Biochemist: The target is the putative transcriptional regulator LumQ from Pseudomonas.

Its sequence is: MTPQTLAPGALTPKRLRLAKELMLRSELSIIEIAALCHLTRSHFSRAFKINTGLSPQAWRLLARLEKAKQLLATEAPITDVSLECGFCDQAHFTRAFSRLVGQPPKAWRLAARSQAPSYLS

The starting nanobody is: EVQLVESGGGLVQAGGSLRLSCAASGFTISGYYMGWYRQAPGKQRVVVASIFNPGFTNYPDSVKGRFTISRDNAKNTVYLQMNSLKPEDTAVYYCAKVDLLDPEKNHWGQGTQVTVSS

Folding the sequences together gives this model.
């Protein structure tokens, strides 16, 4: 504990970018990502939260759901969207998406296509 | 199209309060990460509050305890309550629809000026 250190607990910009990339594009655990940054899980989590305001787990979940919204704008089956975003199955994906986004993935897809079809499809 | 329209800025004495509003159209704010940013003359735009459903909020230490972000999904509107204002809070305040994957894809409002006199 070093209460006089105002910002040295934050990740460097390069480590932050790497951590975000690994969280979104790999199945590495938070412990494994922390180890790649040469940090313990607890130190990494605290530093990441100083940078982003979110725990690594919360950030990863929200970023995966943002990726899901992008994939839902395509014709991809919901099953494929869930797996591409790192969920173990469609049921877990649907539950997380519905709770956090506020409506089920199918409803989201239909609403999004109704509102913004113009230039791309 | 996505549009964000800020309002509620103005001139206020140090120690005073202002409430900013951000009316969103072209999307439903439920399910998106929304934020308030500010930009002082000659400075970079920096976040001062952010919110996601179900109410994940974040504040830098410089405003924590003084600023409160909130939203009203029925009105599709995000708010920033600013209390105990200081001259260093003087800036143009922007509402944003935040893209967690690529910050350069954020959608921004036009901004509203807040001026805090000593």
């Amino acid at each position: 504990m070093t209460p006089q250190t105002l910002a040295p607990g934050a990740l460097t910009p390069k480590r932050l970018r790497l951590a975000k990339e690994l969280m979104l594009r790999s199945e590495l655990s938070i412990i494994e990502i922390a180890a790649l940054c040469h940090l313990t899980r607890s130190h990494f989590s605290r530093a990441f939260k100083i940078n982003t305001g979110l725990s690594p787990q919360a950030w990863r979940l929200l970023a995966r759901l943002e990726k899901a919204k992008q994939l839902l704008a395509t014709e991809a089956p919901i099953t494929d969207v869930s797996l591409e975003c790192g969920f173990c199955d469609q049921a877990h994906f649907t539950r997380a998406f519905s709770r956090l986004v506020g409506q089920p993935p199918k409803a989201w897809r239909l609403a999004a296509r109704s509102q913004a079809p113009s230039y791309l499809s | 199209e996505v549009q964000l329209v800020e309002s509620g800025g103005g001139l206020v004495q140090a120690g005073g309060s202002l409430r900013l509003s951000c009316a969103a159209s072209g999307f439903t704010i439920s399910g998106y990460y929304m934020g308030w940013y500010r930009q002082a003359p000659g400075k970079q735009r920096v976040v001062v509050a952010s919110i996601f459903n179900p109410g994940f909020t974040n504040y830098p230490d410089s405003v924590k305890g003084r600023f409160t972000i909130s939203r009203d999904n029925a009105k599709n509107t995000v708010y920033l309550q600013m209390n105990s204002l200081k001259p260093e809070d003087t800036a143009v305040y922007y509402c944003a629809k935040v893209d967690l994957l690529d910050p350069e894809k954020n959608h921004w409002g036009q901004g509203t000026q807040v001026t805090v006199s000593s």

Structural biologist: All structures and binding outcomes here are predictions, with no measurements behind them.

Biochemist: The first trial is N53L+N58H, numbering sequentially along each chain. In the binder's CDR2, Asn53 grazes target Leu100 and Asn58 rests against target Gly53. What happens?

Structural biologist: Predicted binding is reduced, so the starting design remains the template on which substitutions are made. The variant has no reliable pose to show why.

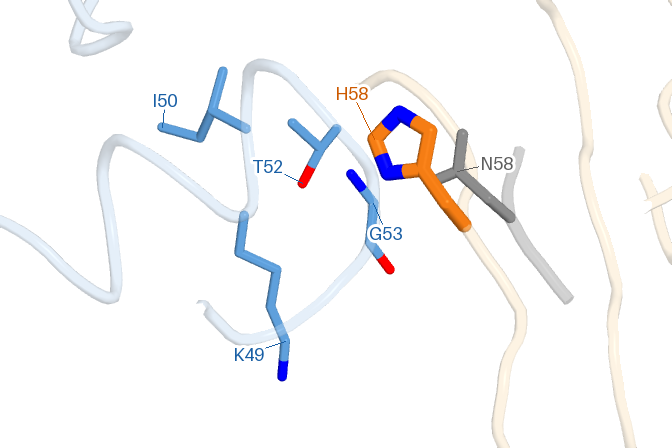
N58H near target Lys49 and Gly53, with the old side chain gray, the new one orange and target residues blue. Dashes in these pictures mark polar contacts in a single prediction; the description keeps to bonds found in a majority of the models.

Biochemist: What about Y32S+P54R? Tyr32, in CDR1, lies against target Lys69 and Trp108, while Pro54, in CDR2, has no consistent contact.

Structural biologist: Predicted affinity falls. The binder's placement is uncertain, so lost aromatic packing is only one possibility; replacing the rigid proline could matter too.

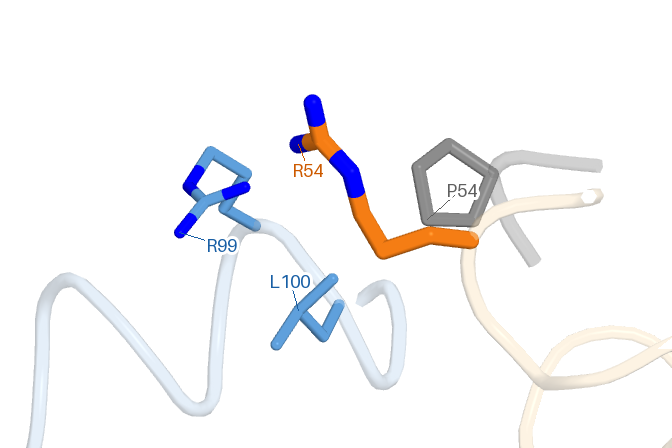
P54R near target Arg99 and Leu100, with the variant overlaid on the earlier pose.

Biochemist: Y32G+F52R changes the same tyrosine along with CDR2's Phe52, which contacts target Leu62 and Leu100.

Structural biologist: That is predicted to destabilize the complex. No dependable pose emerges, but glycine removes a packing surface, and a charged arginine probably suits two leucines poorly.

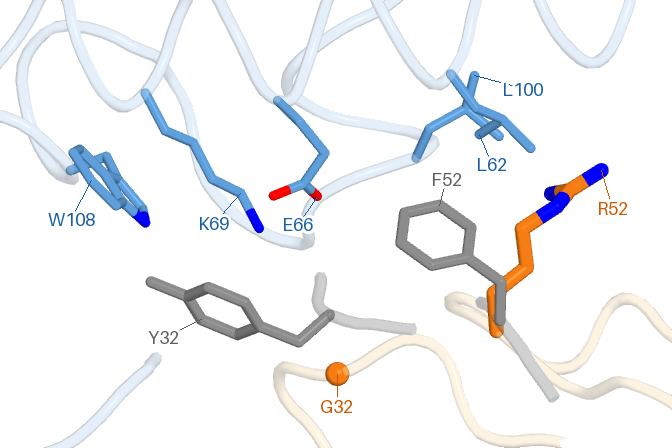
Y32G+F52R with target Leu62, Lys69, Leu100 and Trp108.

Biochemist: And S30G+Y32S? Near the binder's Tyr32, Ser30 hydrogen-bonds to the backbone of target Val101.

Structural biologist: Predicted affinity decreases, and the new contacts are unclear. Trimming both side chains may loosen CDR1's hold, though I cannot separate their effects.

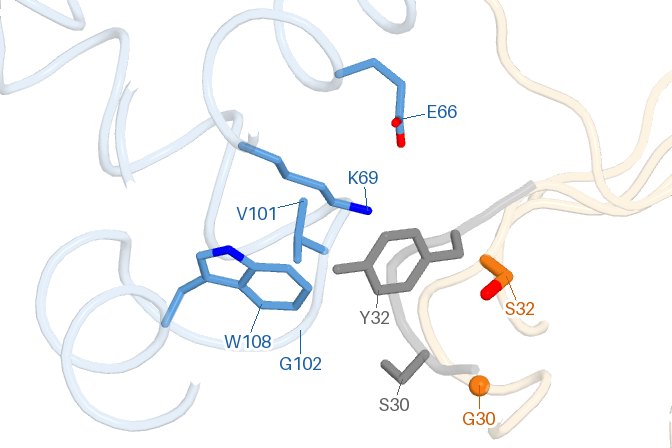
S30G+Y32S with target Lys69, Val101 and Trp108.

Biochemist: V98I+D99E is in CDR3. Val98 has no regular partner, and Asp99 sits near the like charge of target Glu66.

Structural biologist: Predicted binding is greatly improved, and this becomes the template. Ile98 brushes target Glu66 and Glu99 remains near it, but the backbones of binder Leu100 and Leu101 now both hydrogen-bond to that target glutamate. Binder Asn58 leaves target Gly53. The pair may reposition CDR3 to allow the new bonds, though neither substitution can be credited alone.

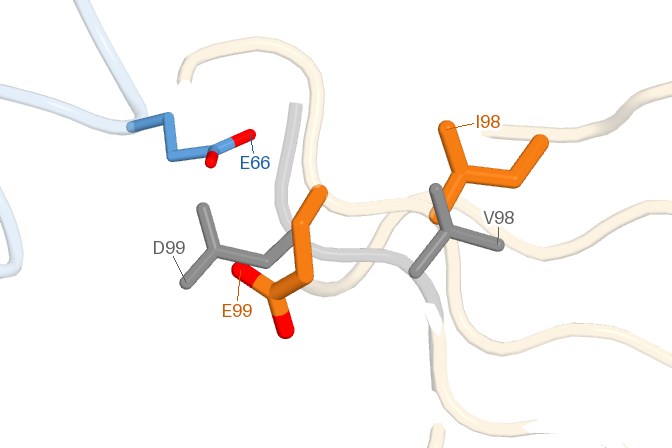
V98I+D99E beside target Glu66.

Biochemist: How does Y32E fare by itself? In this template, Tyr32 leans on target Trp108.

Structural biologist: Predicted affinity falls sharply. Glu32 finds no lasting contact, and both CDR3 backbone bonds to target Glu66 disappear. Besides removing the ring, the substitution may crowd too much negative charge near binder Glu99 and target Glu66.

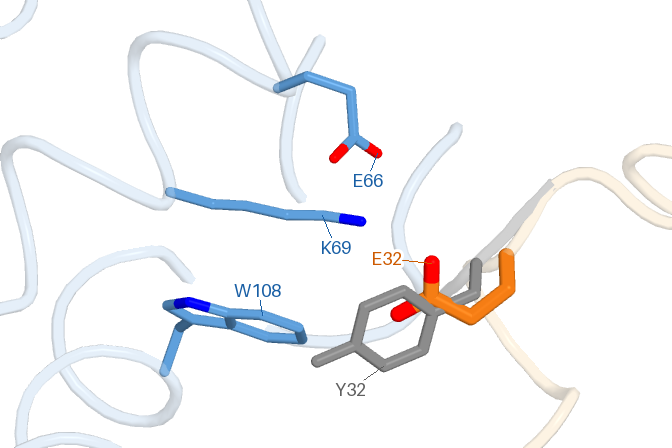
Y32E with target Glu66, Lys69 and Trp108.

Biochemist: Next is G31R+N53D. The backbone of binder Gly31 hydrogen-bonds to target Lys69, and binder Asn53 now bonds to the backbone of target Leu100.

Structural biologist: The pair is predicted to impair binding severely, leaving no trustworthy pose. Arginine may not fit where glycine does, and aspartate cannot donate a hydrogen bond as asparagine can. Either could be responsible.

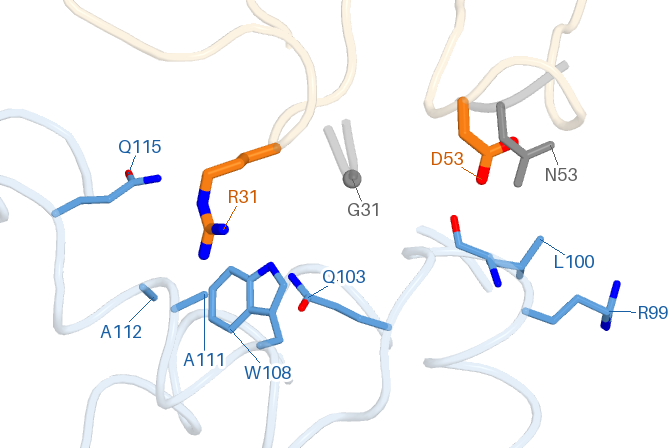
G31R+N53D with target Arg99, Leu100 and Trp108.

Biochemist: What does N58H do alone, now that Asn58 sits against target Leu54?

Structural biologist: Predicted binding is reduced. His58 only skims target Gly53, which suggests that the larger ring cannot settle against target Leu54 as the amide does.

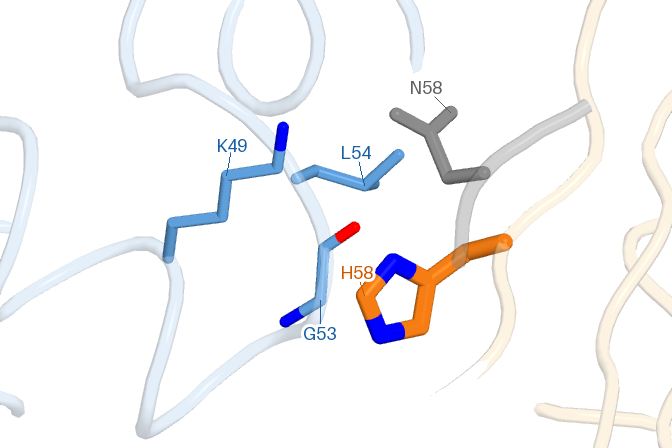
N58H with target Lys49, Gly53 and Leu54.

Biochemist: Y32E+F56Y alters two binder rings: Tyr32 on target Trp108, and CDR2's Phe56 on target Ala58, Leu62 and Leu100.

Structural biologist: Predicted affinity decreases. Tyr56 keeps only target Leu62, Glu32 lies near target Glu66, and both CDR3 backbone bonds are lost. Charge repulsion is a plausible cause, since Y32E alone also loses those bonds. The added hydroxyl need not be to blame.

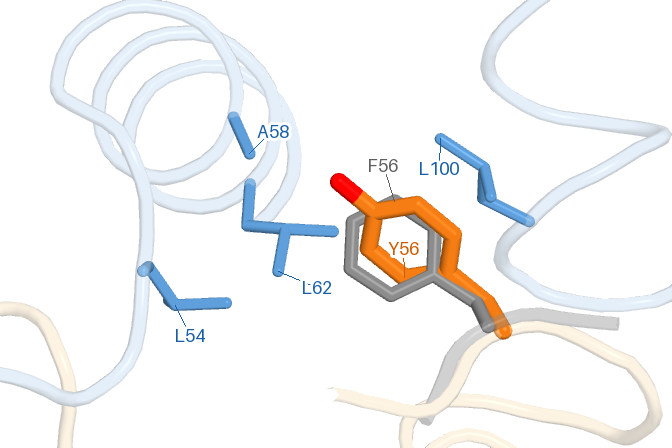
F56Y with target Ala58, Leu62 and Leu100.

Biochemist: And F56Y+I98Y? That pairs the same change at that nonpolar patch with one at binder Ile98, which lightly touches target Glu66.

Structural biologist: It is predicted to destabilize the complex greatly. A bulky Tyr98 might distort CDR3, but without a reliable pose or either single substitution, that is conjecture.

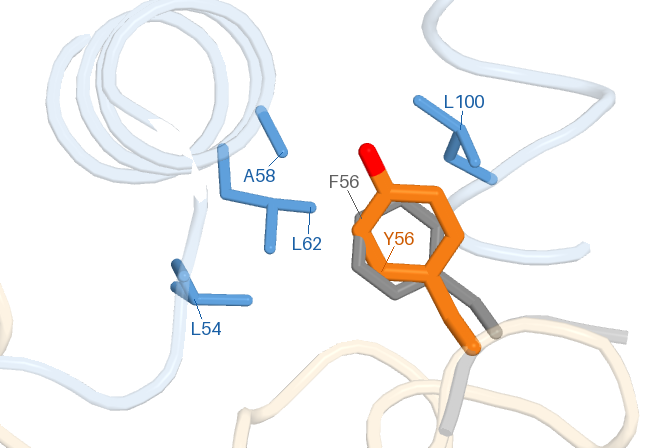
F56Y beside target Leu54, Ala58, Leu62 and Leu100.

Biochemist: In Y59W+L101E, binder Tyr59 starts out just reaching target Lys49. Binder Leu101 nestles among target Leu24, Ala63, Glu66 and Lys67.

Structural biologist: Predicted binding is much reduced, and the binder cannot be placed with confidence. Burying a carboxylate where leucine sits, close to target Glu66, is probably costly, although the tryptophan may contribute.

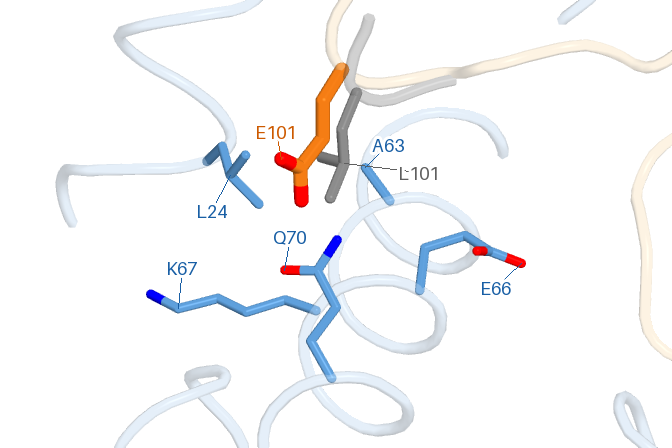
L101E with target Leu24, Ala63, Glu66 and Lys67.

Biochemist: What about Y32E+E99R? Binder Tyr32 contacts target Trp108, and binder Glu99 is close to target Glu66.

Structural biologist: Predicted affinity rises, and both substitutions enter the template. Glu32 forms a salt bridge with target Lys69, and binder Arg99 forms one with target Glu66. Binder Leu100 also gains contact with target Leu54. Since Y32E alone is strongly unfavorable, the arginine makes the difference in this pairing, probably by turning a cluster of repelling acids into complementary charges.

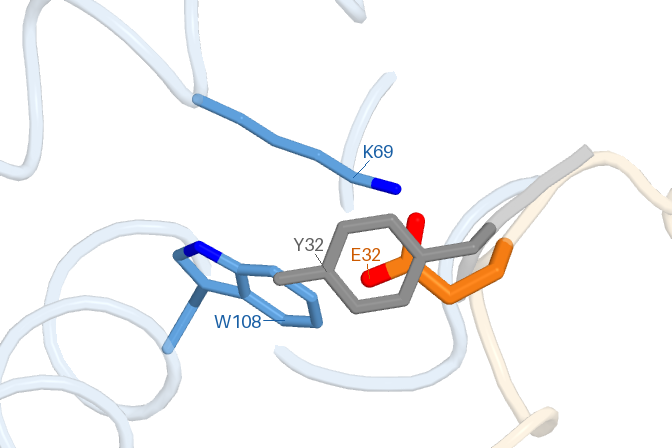
Y32E with target Lys69 and Trp108.

Biochemist: E32R+L100Y reverses the charge facing target Lys69. It also replaces binder Leu100, which touches target Leu54 and Leu62 and bonds through its backbone to target Glu66.

Structural biologist: Predicted affinity falls steeply. The pose is unresolved, but arginine could repel the lysine, and tyrosine may be too large for the leucine's site.

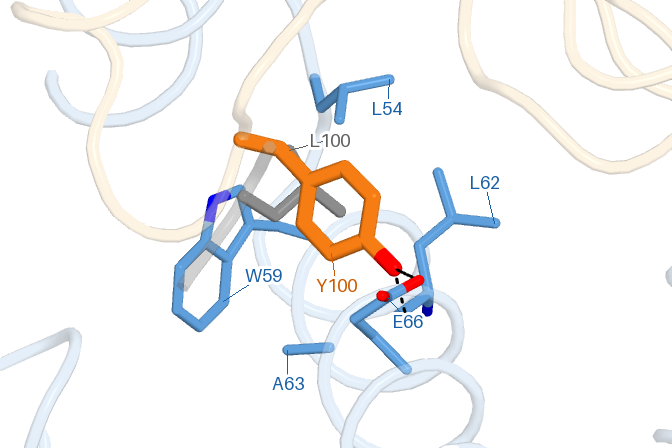
L100Y with target Leu54, Trp59, Leu62 and Glu66.

Biochemist: How about F52I? The binder's Phe52 currently lies against target Leu62, Leu100 and Val101.

Structural biologist: It is predicted to stabilize the complex and joins the template. Ile52 keeps both target leucines, and binder Asn53 gains a hydrogen bond to the backbone of target Arg99, while binder Leu100 loses target Leu54. A smaller side chain that is still hydrophobic may let CDR2 sit closer.

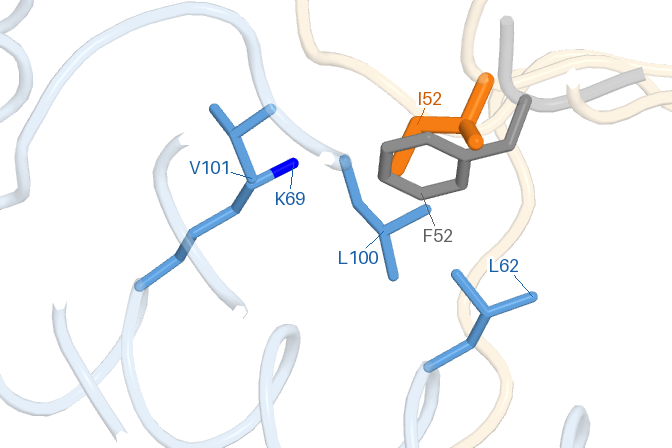
F52I with target Leu62, Leu100 and Val101.

Biochemist: Then comes S30L+L100R. Binder Ser30 now grazes target Trp108, and binder Leu100 fits against target Trp59, Leu62 and Ala63.

Structural biologist: This is predicted to impair binding greatly, with no convincing pose. I suspect the charge introduced into a nonpolar site, but cannot exclude an effect of Leu30.

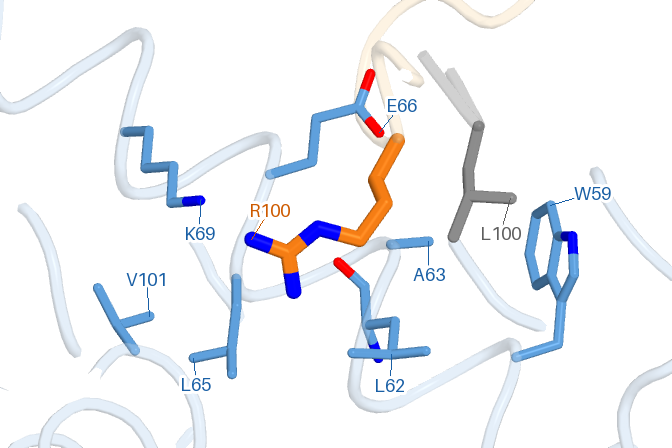
L100R near target Trp59, Leu62 and Ala63, with the variant overlaid on the earlier pose.

Biochemist: L100W+H107S puts tryptophan in that same site and changes CDR3's His107, which makes no persistent target contact.

Structural biologist: Predicted affinity decreases markedly. Trp100 keeps the backbone bond and touches target Leu54, Trp59 and Leu62, but not Ala63. Binder Tyr33 loses target Leu54, and binder Ile52 loses target Leu62. The large ring seems to displace its neighbors, though Ser107 could act indirectly.

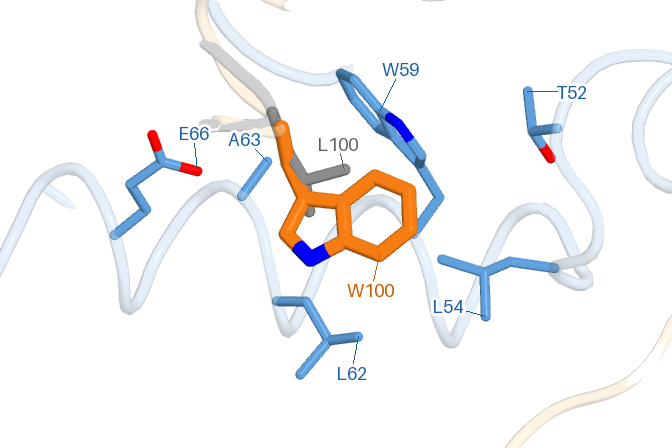
L100W with target Leu54, Trp59, Leu62 and Ala63.

Biochemist: And L100I, at the same leucine facing target Trp59, Leu62 and Ala63?

Structural biologist: Predicted binding is essentially unchanged, so the template keeps leucine. Ile100 retains all three contacts and the backbone bond to target Glu66. The site apparently accepts different branching at the same size.

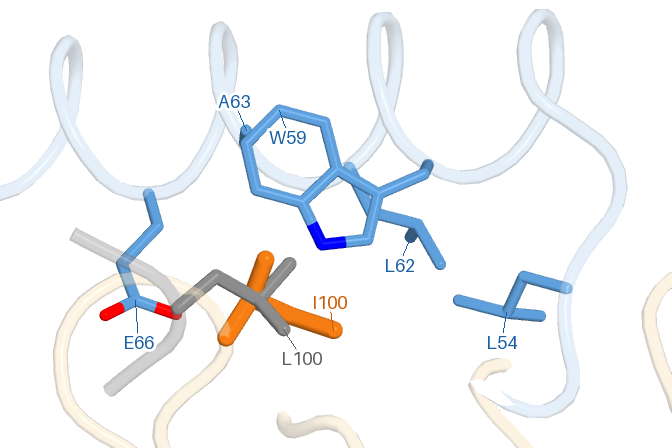
L100I with target Trp59, Leu62, Ala63 and Glu66.

Biochemist: What does L101K do? The binder's Leu101 is still surrounded by target Leu24, Ala63, Glu66 and Lys67.

Structural biologist: Predicted binding is strongly reduced. Lys101 retains the backbone bond to target Glu66, but its packing shrinks to target Leu24 alone, and no salt bridge appears. Together with the earlier glutamate variant, this suggests that the site favors a nonpolar side chain despite its charged neighbors.

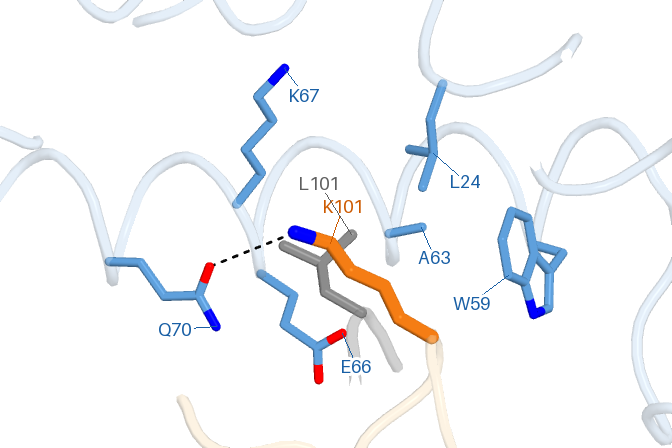
L101K with target Leu24, Ala63, Glu66 and Lys67.

Biochemist: Which design comes out best overall?

Structural biologist: The one carrying Y32E+F52I+V98I+D99R relative to the start. Its predicted binding is greatly improved over the starting nanobody's, and its interface is modelled with confidence.

Its sequence is: EVQLVESGGGLVQAGGSLRLSCAASGFTISGEYMGWYRQAPGKQRVVVASIINPGFTNYPDSVKGRFTISRDNAKNTVYLQMNSLKPEDTAVYYCAKIRLLDPEKNHWGQGTQVTVSS

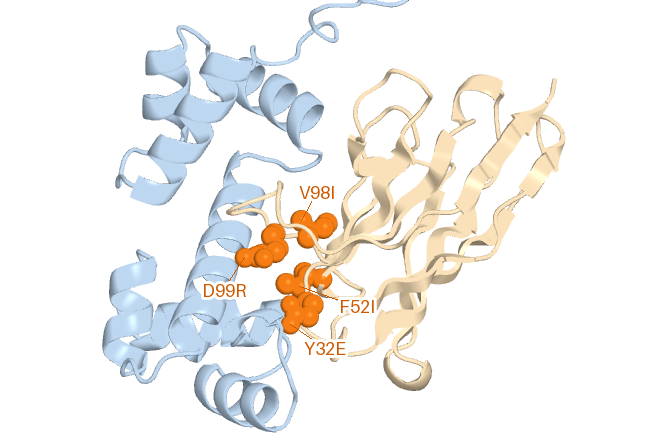
The whole final complex, with the target pale blue, the binder pale orange and side chains that differ from the start as orange spheres.

Biochemist: So what does this target want from a binder?

Structural biologist: The predictions favor two medium-sized aliphatic side chains in CDR3. Binder position 100 takes leucine or isoleucine against target Trp59, Leu62 and Ala63, and position 101 takes leucine against target Leu24, Ala63, Glu66 and Lys67. Both backbones hydrogen-bond to target Glu66.

In CDR2, they favor isoleucine over phenylalanine at 52, sharing target Leu62 and Leu100 with binder Phe56. Binder Asn53 bonds to the target backbone, while binder Asn58 and CDR1's Tyr33 cover target Leu54.

Charges are best chosen together. Target Lys69 engages the binder's Gly31 backbone and Glu32, but that glutamate is favored with arginine at binder position 99 and disfavored with glutamate there. The arginine's salt bridge to target Glu66 is not among the final model's contacts, so its value may lie more in charge balance than in one fixed bond.

The predictions argue against clustering acids near target Glu66 and against a charge at binder position 101. Less certainly, because the evidence comes from paired substitutions, they also discourage arginine or large aromatic rings at binder position 100, and serine or glycine at 32.